# Nanobody Meets HicB-like Antitoxin: Reading an Interface One Mutation Set at a Time

The surface covered by this binder has two characters. One part is strongly acidic, built from strands and the loops that join them. The other is a helix face where oily and aromatic side chains sit beside polar ones. The target is a HicB-like antitoxin domain-containing protein from Dehalococcoides mccarthyi, and the binder is a nanobody, a single antibody domain that reaches its target mainly through three loops, CDR1, CDR2 and CDR3.

Target sequence: METISKNLDYYMGLPYTVVIEPDEDNDGGTYYVARALELTGCIGDGDTPEEALESLAIHKRMWIESQLADGASIPEPQQKFNDYTKLIA

Starting nanobody: QVQLQESGGGSVQAGGSLTLSCAASGYKYRNGGVGWFRQAPGKENEGVAAIIIGDGTTTYADSVKGRFTISRDNAKDTVYLRMNSLKPEDTAIYYCASGYFVNRKLIGPAYWGQGTQVTVSS

Predicted structure:
Amino acid sequence: METISKNLDYYMGLPYTVVIEPDEDNDGGTYYVARALELTGCIGDGDTPEEALESLAIHKRMWIESQLADGASIPEPQQKFNDYTKLIA
Amino acid sequence: QVQLQESGGGSVQAGGSLTLSCAASGYKYRNGGVGWFRQAPGKENEGVAAIIIGDGTTTYADSVKGRFTISRDNAKDTVYLRMNSLKPEDTAIYYCASGYFVNRKLIGPAYWGQGTQVTVSS
Repeated sequence: METISKNLDYYMGLPYTVVIEPDEDNDGGTYYVARALELTGCIGDGDTPEEALESLAIHKRMWIESQLADGASIPEPQQKFNDYTKLIA
Repeated sequence: QVQLQESGGGSVQAGGSLTLSCAASGYKYRNGGVGWFRQAPGKENEGVAAIIIGDGTTTYADSVKGRFTISRDNAKDTVYLRMNSLKPEDTAIYYCASGYFVNRKLIGPAYWGQGTQVTVSS
């Protein structure tokens, strides 16, 4: 029953707002944090922006799965286009 | 290799205070967050508090709100759990863990400490 409830695939397809920012680790090295702004605590990290985005995608899936398993509400993004989210810095 | 070490546990009378510390070695706080969990005899492991390193967001179990405070020492890679107004039902082994969190629940791989005992006498 693909459309009876909002499932994992539904949320994974929504255009959440993604922000990528550099950060400094404990020994002065640079790494990157990617965040899905509407999903509190949903982040990824990596040594490059691309790695941080890959990490975010993995953890976003787990974030949503955990909330669905708990029957918790999952925020949905405001109306934004996928291409527009790449310009938010 | 990541090592997490809890400290600060012990015995106190009801109404007392303790501060637990979670110190990381060989670890850069790049895994999202740090949280405290506790397990009392015969009970399931319970997420008590968590802090997200990237944005500083904190969350608490309802049973400890207003009594416990999680905080981070930016300079020492240490996370603290300050526990005030302790009750006998707070008696448990307290563990810190580092990983990605939804509220106080870990999602995916995590690094765990070995635990520190907190005992609150009536």

Residues are numbered sequentially along each chain, so the nanobody numbers do not follow an antibody scheme. On the target, the acidic part includes Asp23, Glu24, Asp25, Asp27, Asp45 and Asp47, with Asn26 and Tyr31 among them. The helix face presents His59, Met62, Trp63, Ser66, Gln67 and Asp70. Between them lie Val33, Thr40, Gly41 and Ile43.

In the starting design, CDR1 faces the acids: Lys28 forms a salt bridge with target Asp25, and Arg30 with Asp25 and Asp47. CDR2 touches Thr40 and Gly41 through Thr57 and Ile52. CDR3 covers the helix with Tyr100, Val102, Lys105 and Ile107.

Everything here, structures and binding effects alike, is computed, and only experiments could confirm it. Each design is compared with the incumbent, the best design so far, and its mutations are kept only if it is predicted to bind better.

## Arg30Asp and Tyr100Ser

How should a design carrying Arg30Asp in CDR1 and Tyr100Ser in CDR3 be classified: affinity-enhancing, affinity-reducing or neutral?

Result: Predicted affinity-reducing, so the incumbent stays. Arg30 bridges target Asp25 and Asp47 and lies against Tyr31. Tyr100 rests on Ile43 and His59 and hydrogen-bonds to Asp45. The model finds no dependable placement for either replacement. Asp30 would put a negative charge beside acidic residues, and that repulsion probably contributes, though the shorter Ser100 may matter too.

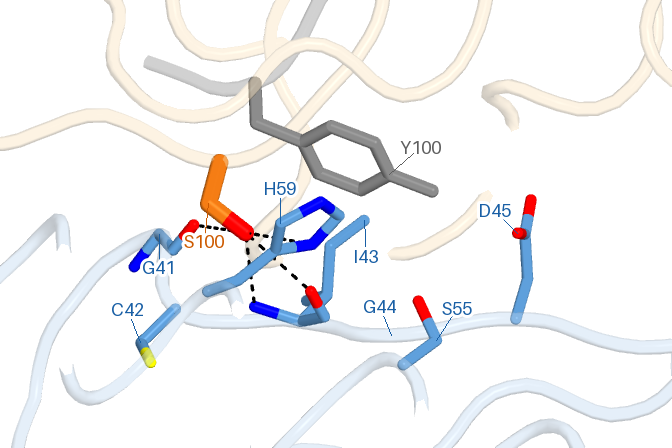
Close-up of Tyr100Ser, with the old side chain in gray, the new one in orange and target residues, including Ile43, Asp45 and His59, in blue. Throughout, dashed lines are the polar contacts of just the one model drawn; the description keeps to bonds found in a majority of the models.

## Ile52Val and Val102Gly

Do Ile52Val in CDR2 and Val102Gly in CDR3 reduce the binder's affinity for the target?

Result: Yes, the pair is predicted to reduce it, and the incumbent is unchanged. Ile52 touches target Gly41, while Val102 sits against Trp63 and Gln67 on the helix. The new contacts cannot be read with confidence. Ile52Val trims a side chain slightly, but Val102Gly removes one altogether, so lost contact with Trp63 is a reasonable suspect. The pair does not prove it.

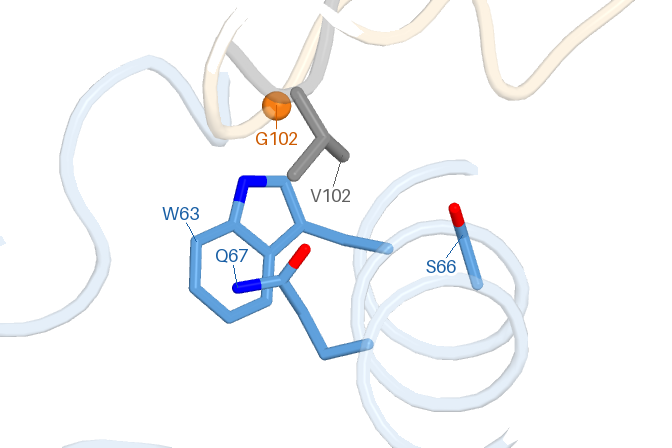
Close-up of Val102Gly, with target residues Trp63, Ser66 and Gln67.

## Asp55Asn and Ile107Lys

Does the design with Asp55Asn in CDR2 and Ile107Lys in CDR3 bind the target more or less avidly than the incumbent?

Result: Less avidly, by prediction, and neither mutation is kept. Asp55 has only a fleeting contact with target Arg35. Ile107 is more engaged, lying against Met62 and Trp63. The variant's own contacts are unresolved. A likely problem is that Lys107 brings a charge to a place where an oily side chain meets oily and aromatic neighbors. Asp55Asn also removes a charge, so its share stays open.

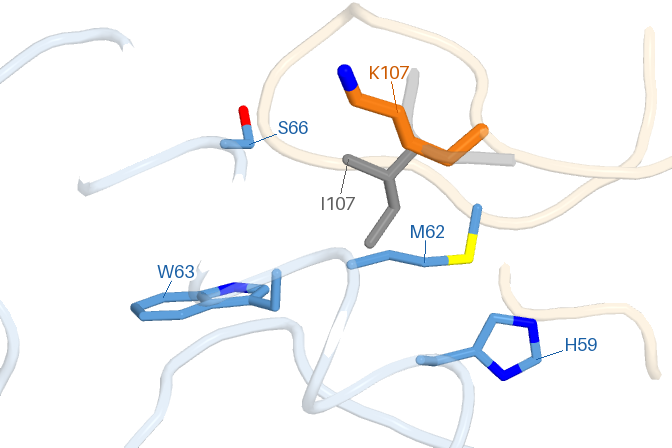
Close-up of Ile107Lys, with target residues His59, Met62, Trp63 and Ser66.

## Tyr27Phe, Tyr100His and Val102Asp

What is the binding verdict on Tyr27Phe in CDR1 combined with Tyr100His and Val102Asp in CDR3?

Result: Unfavorable, with weaker binding predicted; the incumbent holds. Tyr27 hydrogen-bonds to target Asn26 through its backbone, which Phe27 also has. Tyr100 reaches Ile43, His59 and Asp45, and Val102 covers Trp63 and Gln67. None of the three new residues is placed reliably. Val102Asp sets a negative charge where an uncharged side chain met Trp63, a plausible cost, but three mutations arrive together and none can be singled out.

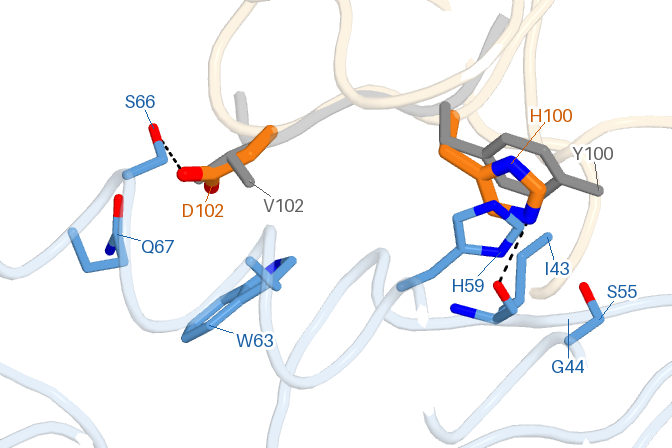
Close-up of Tyr100His and Val102Asp, with target residues including Ile43, His59, Trp63 and Gln67.

## Val102Ile and Ala110Pro

Is the design with Val102Ile and Ala110Pro, both in CDR3, affinity-enhancing, affinity-reducing or neutral?

Result: Affinity-reducing, according to the prediction, so both mutations are dropped. Val102 touches target Trp63 and Gln67; Ala110 has no lasting contact with the target. The model does not settle where the replacements go. Ile102 is still oily but larger, so space at this spot may be limited. Pro110 could equally be responsible by stiffening the loop.

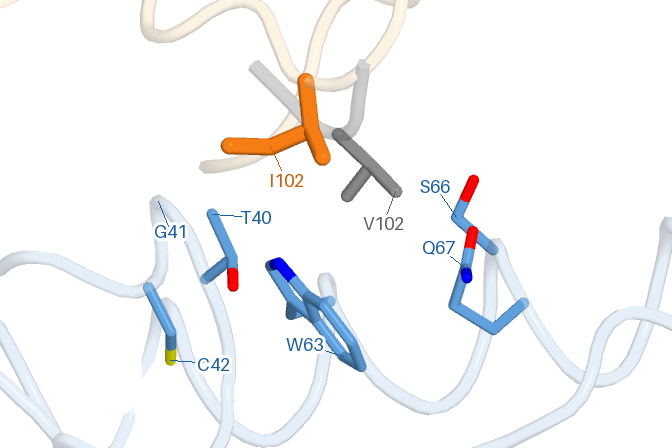
Close-up of Val102Ile, with target residues including Trp63, Ser66 and Gln67.

## Arg30Phe and Gly108Leu

Do Arg30Phe in CDR1 and Gly108Leu in CDR3 reduce the binder's affinity?

Result: Yes, the computed affinity falls, and the incumbent remains. Arg30 holds salt bridges to target Asp25 and Asp47 and lies against Tyr31. Gly108 meets Met62 only in passing. No trustworthy contacts are available for the new pair. Phe30 could offer an aromatic ring to Tyr31 but has no positive charge for the acids, which is the likelier weakness. Leu108 may add to it.

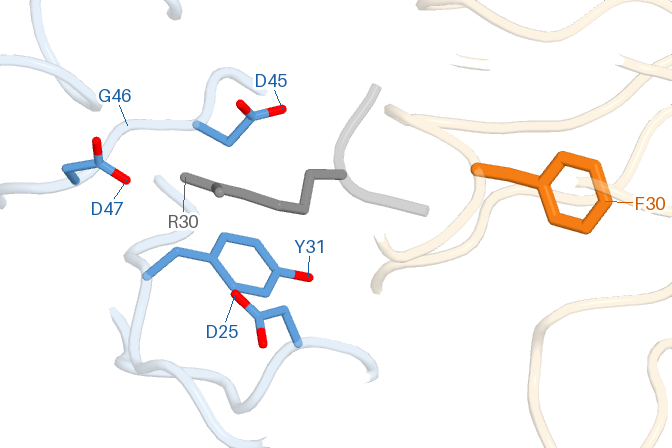
Close-up of Arg30Phe, the variant laid onto the earlier design's pose, with target residues Asp25, Tyr31, Asp45, Gly46 and Asp47.

## Ile52Leu and Thr57Ser

Does a design with Ile52Leu and Thr57Ser, both in CDR2, bind more or less avidly than the incumbent?

Result: Far more avidly, by prediction. Both mutations are carried forward in a new incumbent. Leu52 keeps the contact Ile52 made with target Gly41, while Ser57 gives up Thr57's contact with Thr40. The gains lie elsewhere: binder Ile53 now rests on Val33 and Ile43, and Arg30 forms a salt bridge with Asp45. These extra oily and charged contacts may explain the benefit, but the two mutations are not separated.

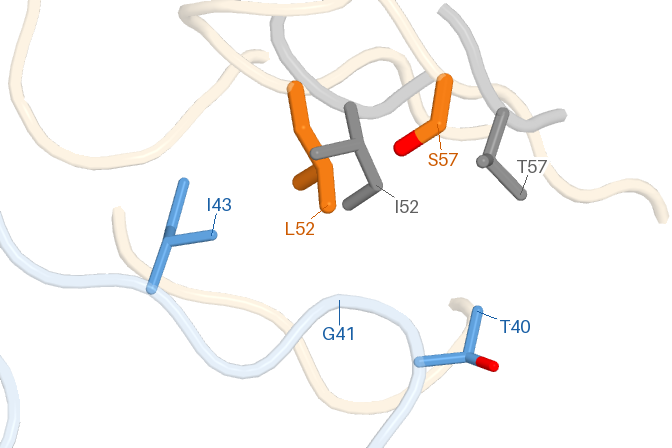
Close-up of Ile52Leu and Thr57Ser, with target residues Thr40, Gly41 and Ile43.

## Asn31Ser, Ile53Pro and Val102Pro

What is the verdict on Asn31Ser in CDR1, Ile53Pro in CDR2 and Val102Pro in CDR3, added to the new incumbent?

Result: Strongly unfavorable, with much weaker binding predicted; none is kept. Asn31 brushes target Asp45. Ile53 lies against Val33, Ile43 and Asp45, and Val102 against Trp63 and Gln67. The variant's contacts cannot be trusted. Two prolines enter two loops, and the stiffness of one or both may be the trouble. This design cannot say which.

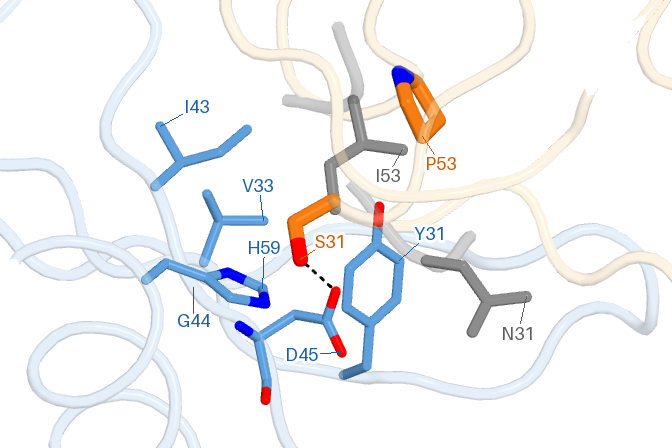
Close-up of Ile53Pro and Asn31Ser, with target residues including Tyr31, Val33, Ile43 and Asp45.

## Arg30Lys, Asn31Ser and Ile53Pro

Two of those mutations return, now with Val102 left alone. How should Arg30Lys, Asn31Ser and Ile53Pro be classified?

Result: Affinity-enhancing, by prediction, and all three join the incumbent. The binder shifts on the target. Arg30's salt bridges to Asp45 and Asp47 give way to Lys30's contact with Asn26 and a backbone hydrogen bond to Tyr31. Ser31 lies against Tyr31 and Val33 and hydrogen-bonds to Asp45, and its backbone bonds to Tyr31. Pro53 keeps Ile43 and adds Gly41. Tyr29 gains contact with Tyr31 and Asp45, while Lys28 loses its bridge to Asp25. The small, polar Ser31 seems to suit this spot, but the credit is shared. Since Ser31 and Pro53 are tolerated here, Val102Pro becomes the main suspect in the previous design.

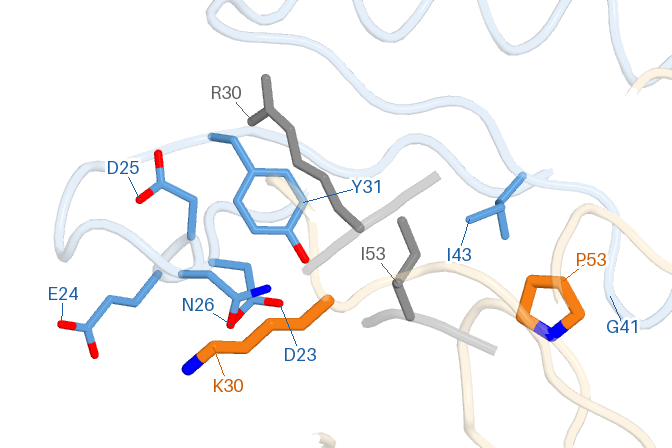
Close-up of Arg30Lys and Ile53Pro, with target residues including Asp25, Asn26, Tyr31, Gly41 and Ile43.

## Tyr29Trp and Tyr100Leu

Do Tyr29Trp in CDR1 and Tyr100Leu in CDR3 reduce affinity?

Result: Yes, and by a large margin in the prediction; the incumbent stays. Tyr29 touches target Tyr31, Asp45 and Gly46, and its side chain hydrogen-bonds to Asp47. Trp29 keeps no lasting contact. Leu100 holds on to His59 but loses Ile43 and Asp45, including a hydrogen bond to Asp45. Losing Tyr29's polar contacts with the acidic part probably hurts, though Leu100 may share the blame.

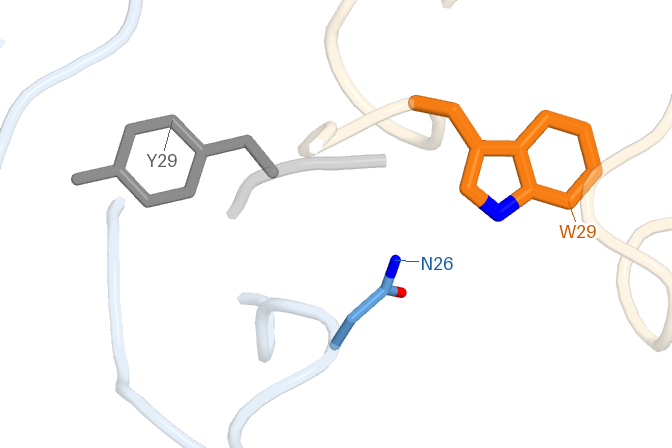
Close-up of Tyr29Trp, the old binder laid onto the new pose, with target residue Asn26.

## Gly32Tyr and Asp55Ile

Does the design with Gly32Tyr in CDR1 and Asp55Ile in CDR2 bind more or less avidly than the incumbent?

Result: More avidly, the model predicts, and both mutations are carried forward. Neither position explains this directly. Gly32 and Tyr32 both lack steady target contact, and Ile55 loses only Asp55's faint touch on Arg35. Nearby, Leu52 rests on Thr40 and Gly41 and Ser31 on Asp45, while Pro53 lets go of Gly41. Any benefit may therefore be indirect, and the contacts leave the cause open.

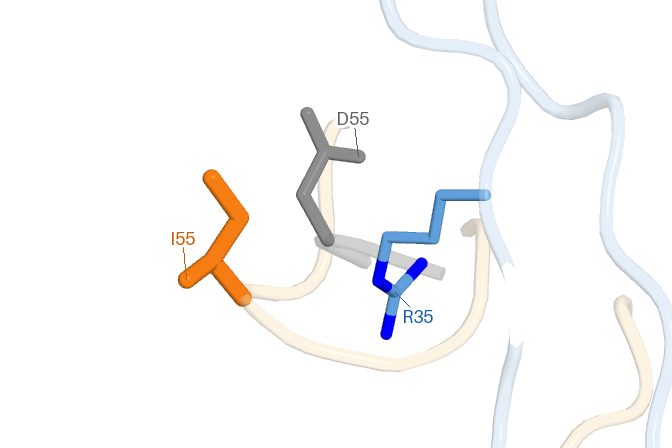
Close-up of Asp55Ile, with target residue Arg35.

## Tyr100Val and Pro109Phe

What is the verdict on Tyr100Val and Pro109Phe, both in CDR3?

Result: Unfavorable: weaker binding is predicted, and the incumbent is retained. Tyr100 now lies against target His59 and Met62; Val100 keeps only His59. Pro109 has no steady contact, whereas Phe109 reaches Ile58, His59 and Met62. More contact at position 109 evidently does not rescue the design. Val100 is smaller and has no aromatic ring, which may weaken its hold on the helix, but Phe109 could also be disruptive.

## Tyr29Arg and Val102Ile

Should the design with Tyr29Arg in CDR1 and Val102Ile in CDR3 be classed as enhancing, reducing or neutral?

Result: Affinity-reducing, by prediction; neither mutation is kept. Arg29 retains Tyr29's contacts with target Tyr31, Asp45 and Gly46 and forms salt bridges with Asp45 and Asp47. Ile102 stays on Trp63 but exchanges Gln67 for Ser66, and neighboring Ile107 loses Trp63. The larger Ile102 may crowd this part of the helix. Lys28 also trades its bridge to Asp47 for ones to Asp25 and Asp27, so the cause is not settled.

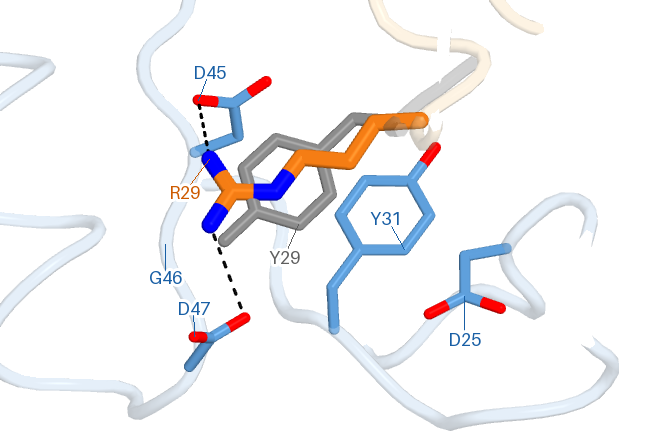
Close-up of Tyr29Arg, with target residues Asp25, Tyr31, Asp45, Gly46 and Asp47.

## Lys28Tyr, Ser31Ile and Gly54Trp

Does combining Lys28Tyr and Ser31Ile in CDR1 with Gly54Trp in CDR2 reduce affinity?

Result: Yes, the predicted loss is large, and the incumbent stands. The binder moves to a different pose. Lys28 had a salt bridge to target Asp47 and a backbone hydrogen bond to Asn26; Tyr28 has no steady contact. Ser31 leaves Tyr31, Val33 and Asp45, and Ile31 ends up against Met62. Trp54 only grazes His59. Losing positive charge and polarity in CDR1 is a sensible explanation, but the bulky Trp54 may also help displace the binder.

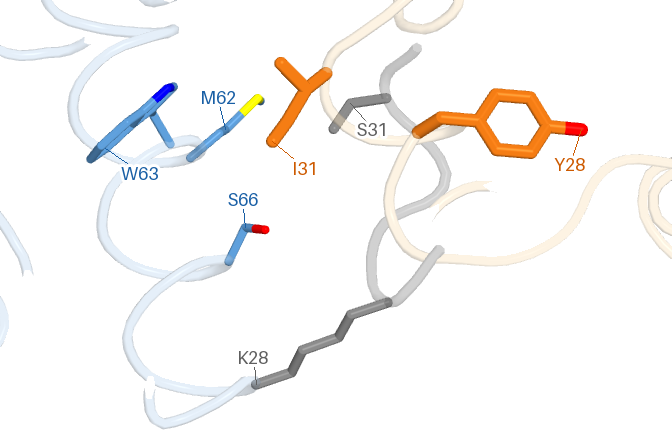
Close-up of Ser31Ile and Lys28Tyr, the old binder laid onto the new pose, with target residues Met62, Trp63 and Ser66.

## Lys30Leu, Ser31Gln and Gly54Asp

Does the design with Lys30Leu and Ser31Gln in CDR1 and Gly54Asp in CDR2 bind more or less avidly?

Result: Far less avidly, in the model's estimate, so nothing is carried forward. Leu30 keeps Lys30's backbone hydrogen bond to target Tyr31 and its contact with Asn26, and adds Asp25. Gln31 keeps its backbone bond to Tyr31 and its contact with Val33, but loses Asp45. Asp54 makes only faint contacts. Leu30 lacks the positive charge that suits this acidic region, a probable cost that the other two mutations may increase.

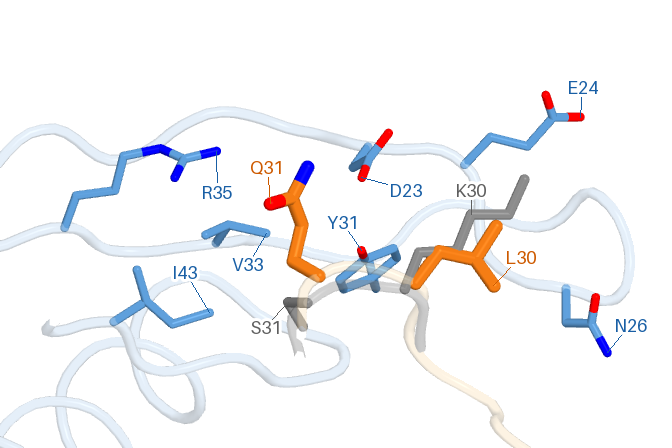
Close-up of Ser31Gln and Lys30Leu, with target residues including Glu24, Asn26, Tyr31 and Val33.

## Lys28His and Tyr29Ser

What is the verdict on Lys28His and Tyr29Ser, neighbors in CDR1?

Result: Very unfavorable, with much weaker binding predicted; the incumbent is unchanged. Lys28 bridges target Asp47 and bonds to Asn26 through its backbone. Tyr29 covers Tyr31, Asp45 and Gly46 and hydrogen-bonds to Asp47. The replacements have no reliable modelled position. Ser29 is far smaller than Tyr29 and probably cannot cover the same surface, while His28 may carry less positive charge than Lys28. The two effects remain tangled.

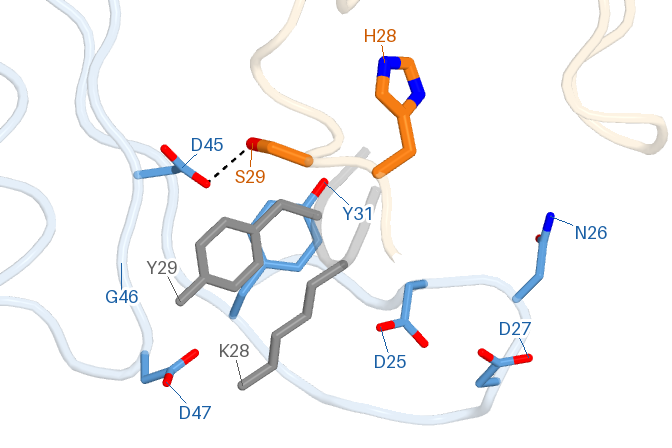
Close-up of Tyr29Ser and Lys28His, with target residues including Asn26, Tyr31, Asp45 and Asp47.

## Tyr29Arg, Lys30Arg and Tyr100Trp

How does a design with Tyr29Arg and Lys30Arg in CDR1 and Tyr100Trp in CDR3 classify?

Result: Neutral, with predicted binding about the same, so the incumbent stays. Arg29 keeps Tyr29's packing and bridges target Asp45 and Asp47, while Lys28 loses its bridge to Asp47. Arg30 hydrogen-bonds to Asn26 and keeps the backbone bond to Tyr31. Trp100 holds His59 and Met62 and adds Ile58. Preserving positive charge in CDR1 and an aromatic ring at position 100 may be why little changes.

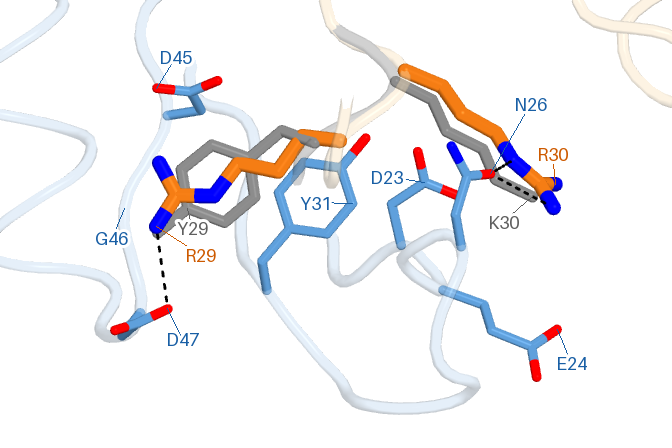
Close-up of Tyr29Arg and Lys30Arg, with target residues including Asn26, Tyr31, Asp45 and Asp47.

## Tyr29Phe and Val102Pro

Do Tyr29Phe in CDR1 and Val102Pro in CDR3 reduce affinity?

Result: Yes, the prediction shows a large drop, and neither is kept. Tyr29 hydrogen-bonds to target Asp47, and Val102 lies against Trp63 and Gln67. The new contacts are too uncertain to interpret. Phe29 keeps the ring but lacks the polar hydroxyl, a possible loss beside the acids. Pro102 has now appeared in two designs with large predicted losses, each time in company, so it is at least as suspect.

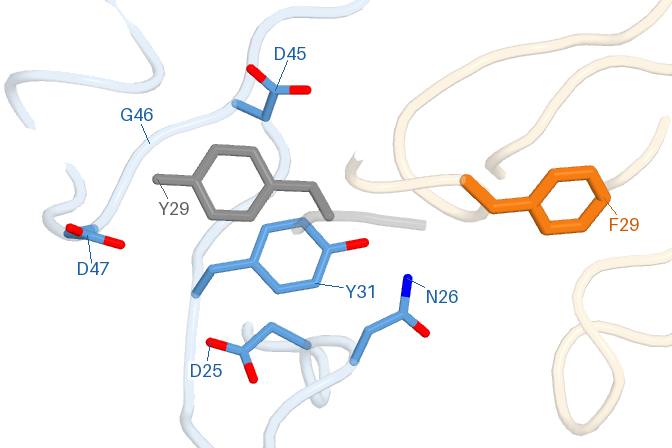
Close-up of Tyr29Phe, the variant laid onto the earlier design's pose, with target residues including Asn26, Tyr31, Asp45 and Asp47.

## Tyr29Arg and Lys30Arg

With Tyr100 left in place, does the Tyr29Arg and Lys30Arg design bind more or less avidly than the incumbent?

Result: About equally avidly, by prediction, and the incumbent is kept. The CDR1 contacts match those of the earlier design that also carried Trp100: Arg29 bridges target Asp45 and Asp47, Arg30 bonds to Asn26, and Lys28 loses Asp47. One salt bridge lost against others gained may roughly balance. The comparison also isolates Tyr100Trp, which seems to make little difference in this setting.

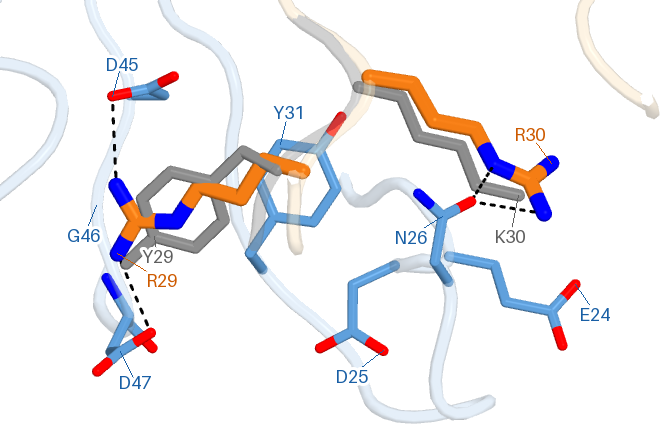
Close-up of Tyr29Arg and Lys30Arg, with target residues including Asn26, Tyr31, Asp45 and Asp47.

## The best design and what this target wants

The overall best is the design that added Gly32Tyr and Asp55Ile to Ile52Leu, Thr57Ser, Arg30Lys, Asn31Ser and Ile53Pro. Its predicted binding is far better than the starting design's, and its modelled interface is moderately confident.

Final nanobody: QVQLQESGGGSVQAGGSLTLSCAASGYKYKSYGVGWFRQAPGKENEGVAAILPGIGSTTYADSVKGRFTISRDNAKDTVYLRMNSLKPEDTAIYYCASGYFVNRKLIGPAYWGQGTQVTVSS

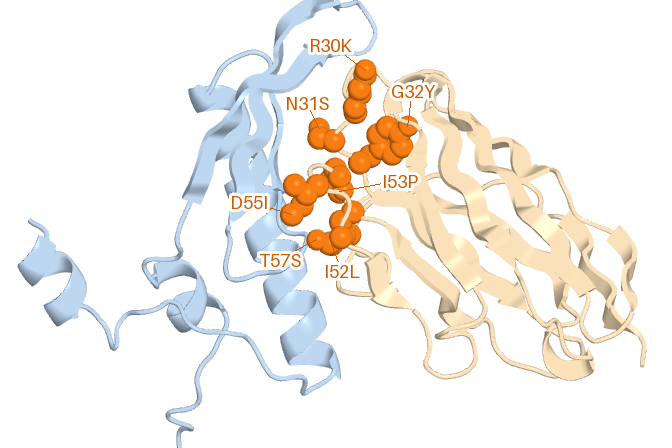
The whole final complex, with the target in pale blue, the binder in pale orange and the side chains that differ from the start as orange spheres.

The predictions favor a CDR1 that is positive and polar where it meets the target's acids. Lys28 is best left alone, since Tyr and His appear only in designs with large predicted losses. Position 29 accepts Tyr, or Arg when Arg30 accompanies it; Trp, Phe and Ser all appear in much weaker designs. Position 30 wants Lys or Arg, while Asp, Phe and Leu all coincide with losses. Small, polar Ser31 looks better suited than Ile or Gln. Every one of these poor results comes from a combination, so the lessons are strong hints, not proofs.

In CDR2, Leu52, Pro53 and Ser57 belong to the best design, with Leu52 touching target Thr40 and Gly41 and Pro53 touching Ile43. Their separate contributions are unknown, as are those of Tyr32 and Ile55, which touch nothing steadily.

In CDR3, position 100 favors a large aromatic side chain, Tyr or Trp, against His59 and Met62; Ser, His, Leu and Val all occur in weaker designs. Val102 is the most consistent anchor, on Trp63 and Gln67: designs with Gly, Asp, Ile or Pro there are all predicted to be weaker, though always with a partner mutation. Ile107 should probably stay oily against Met62 and Trp63. Lys105, which bridges Asp70 and bonds to Ser66, is never varied, so keeping it is simply prudent.

What to avoid follows from this: negative or oily side chains at position 30, charge at positions 102 and 107, and changes to the tail of CDR3, where Leu108, Phe109 and Pro110 each appear in a weaker design.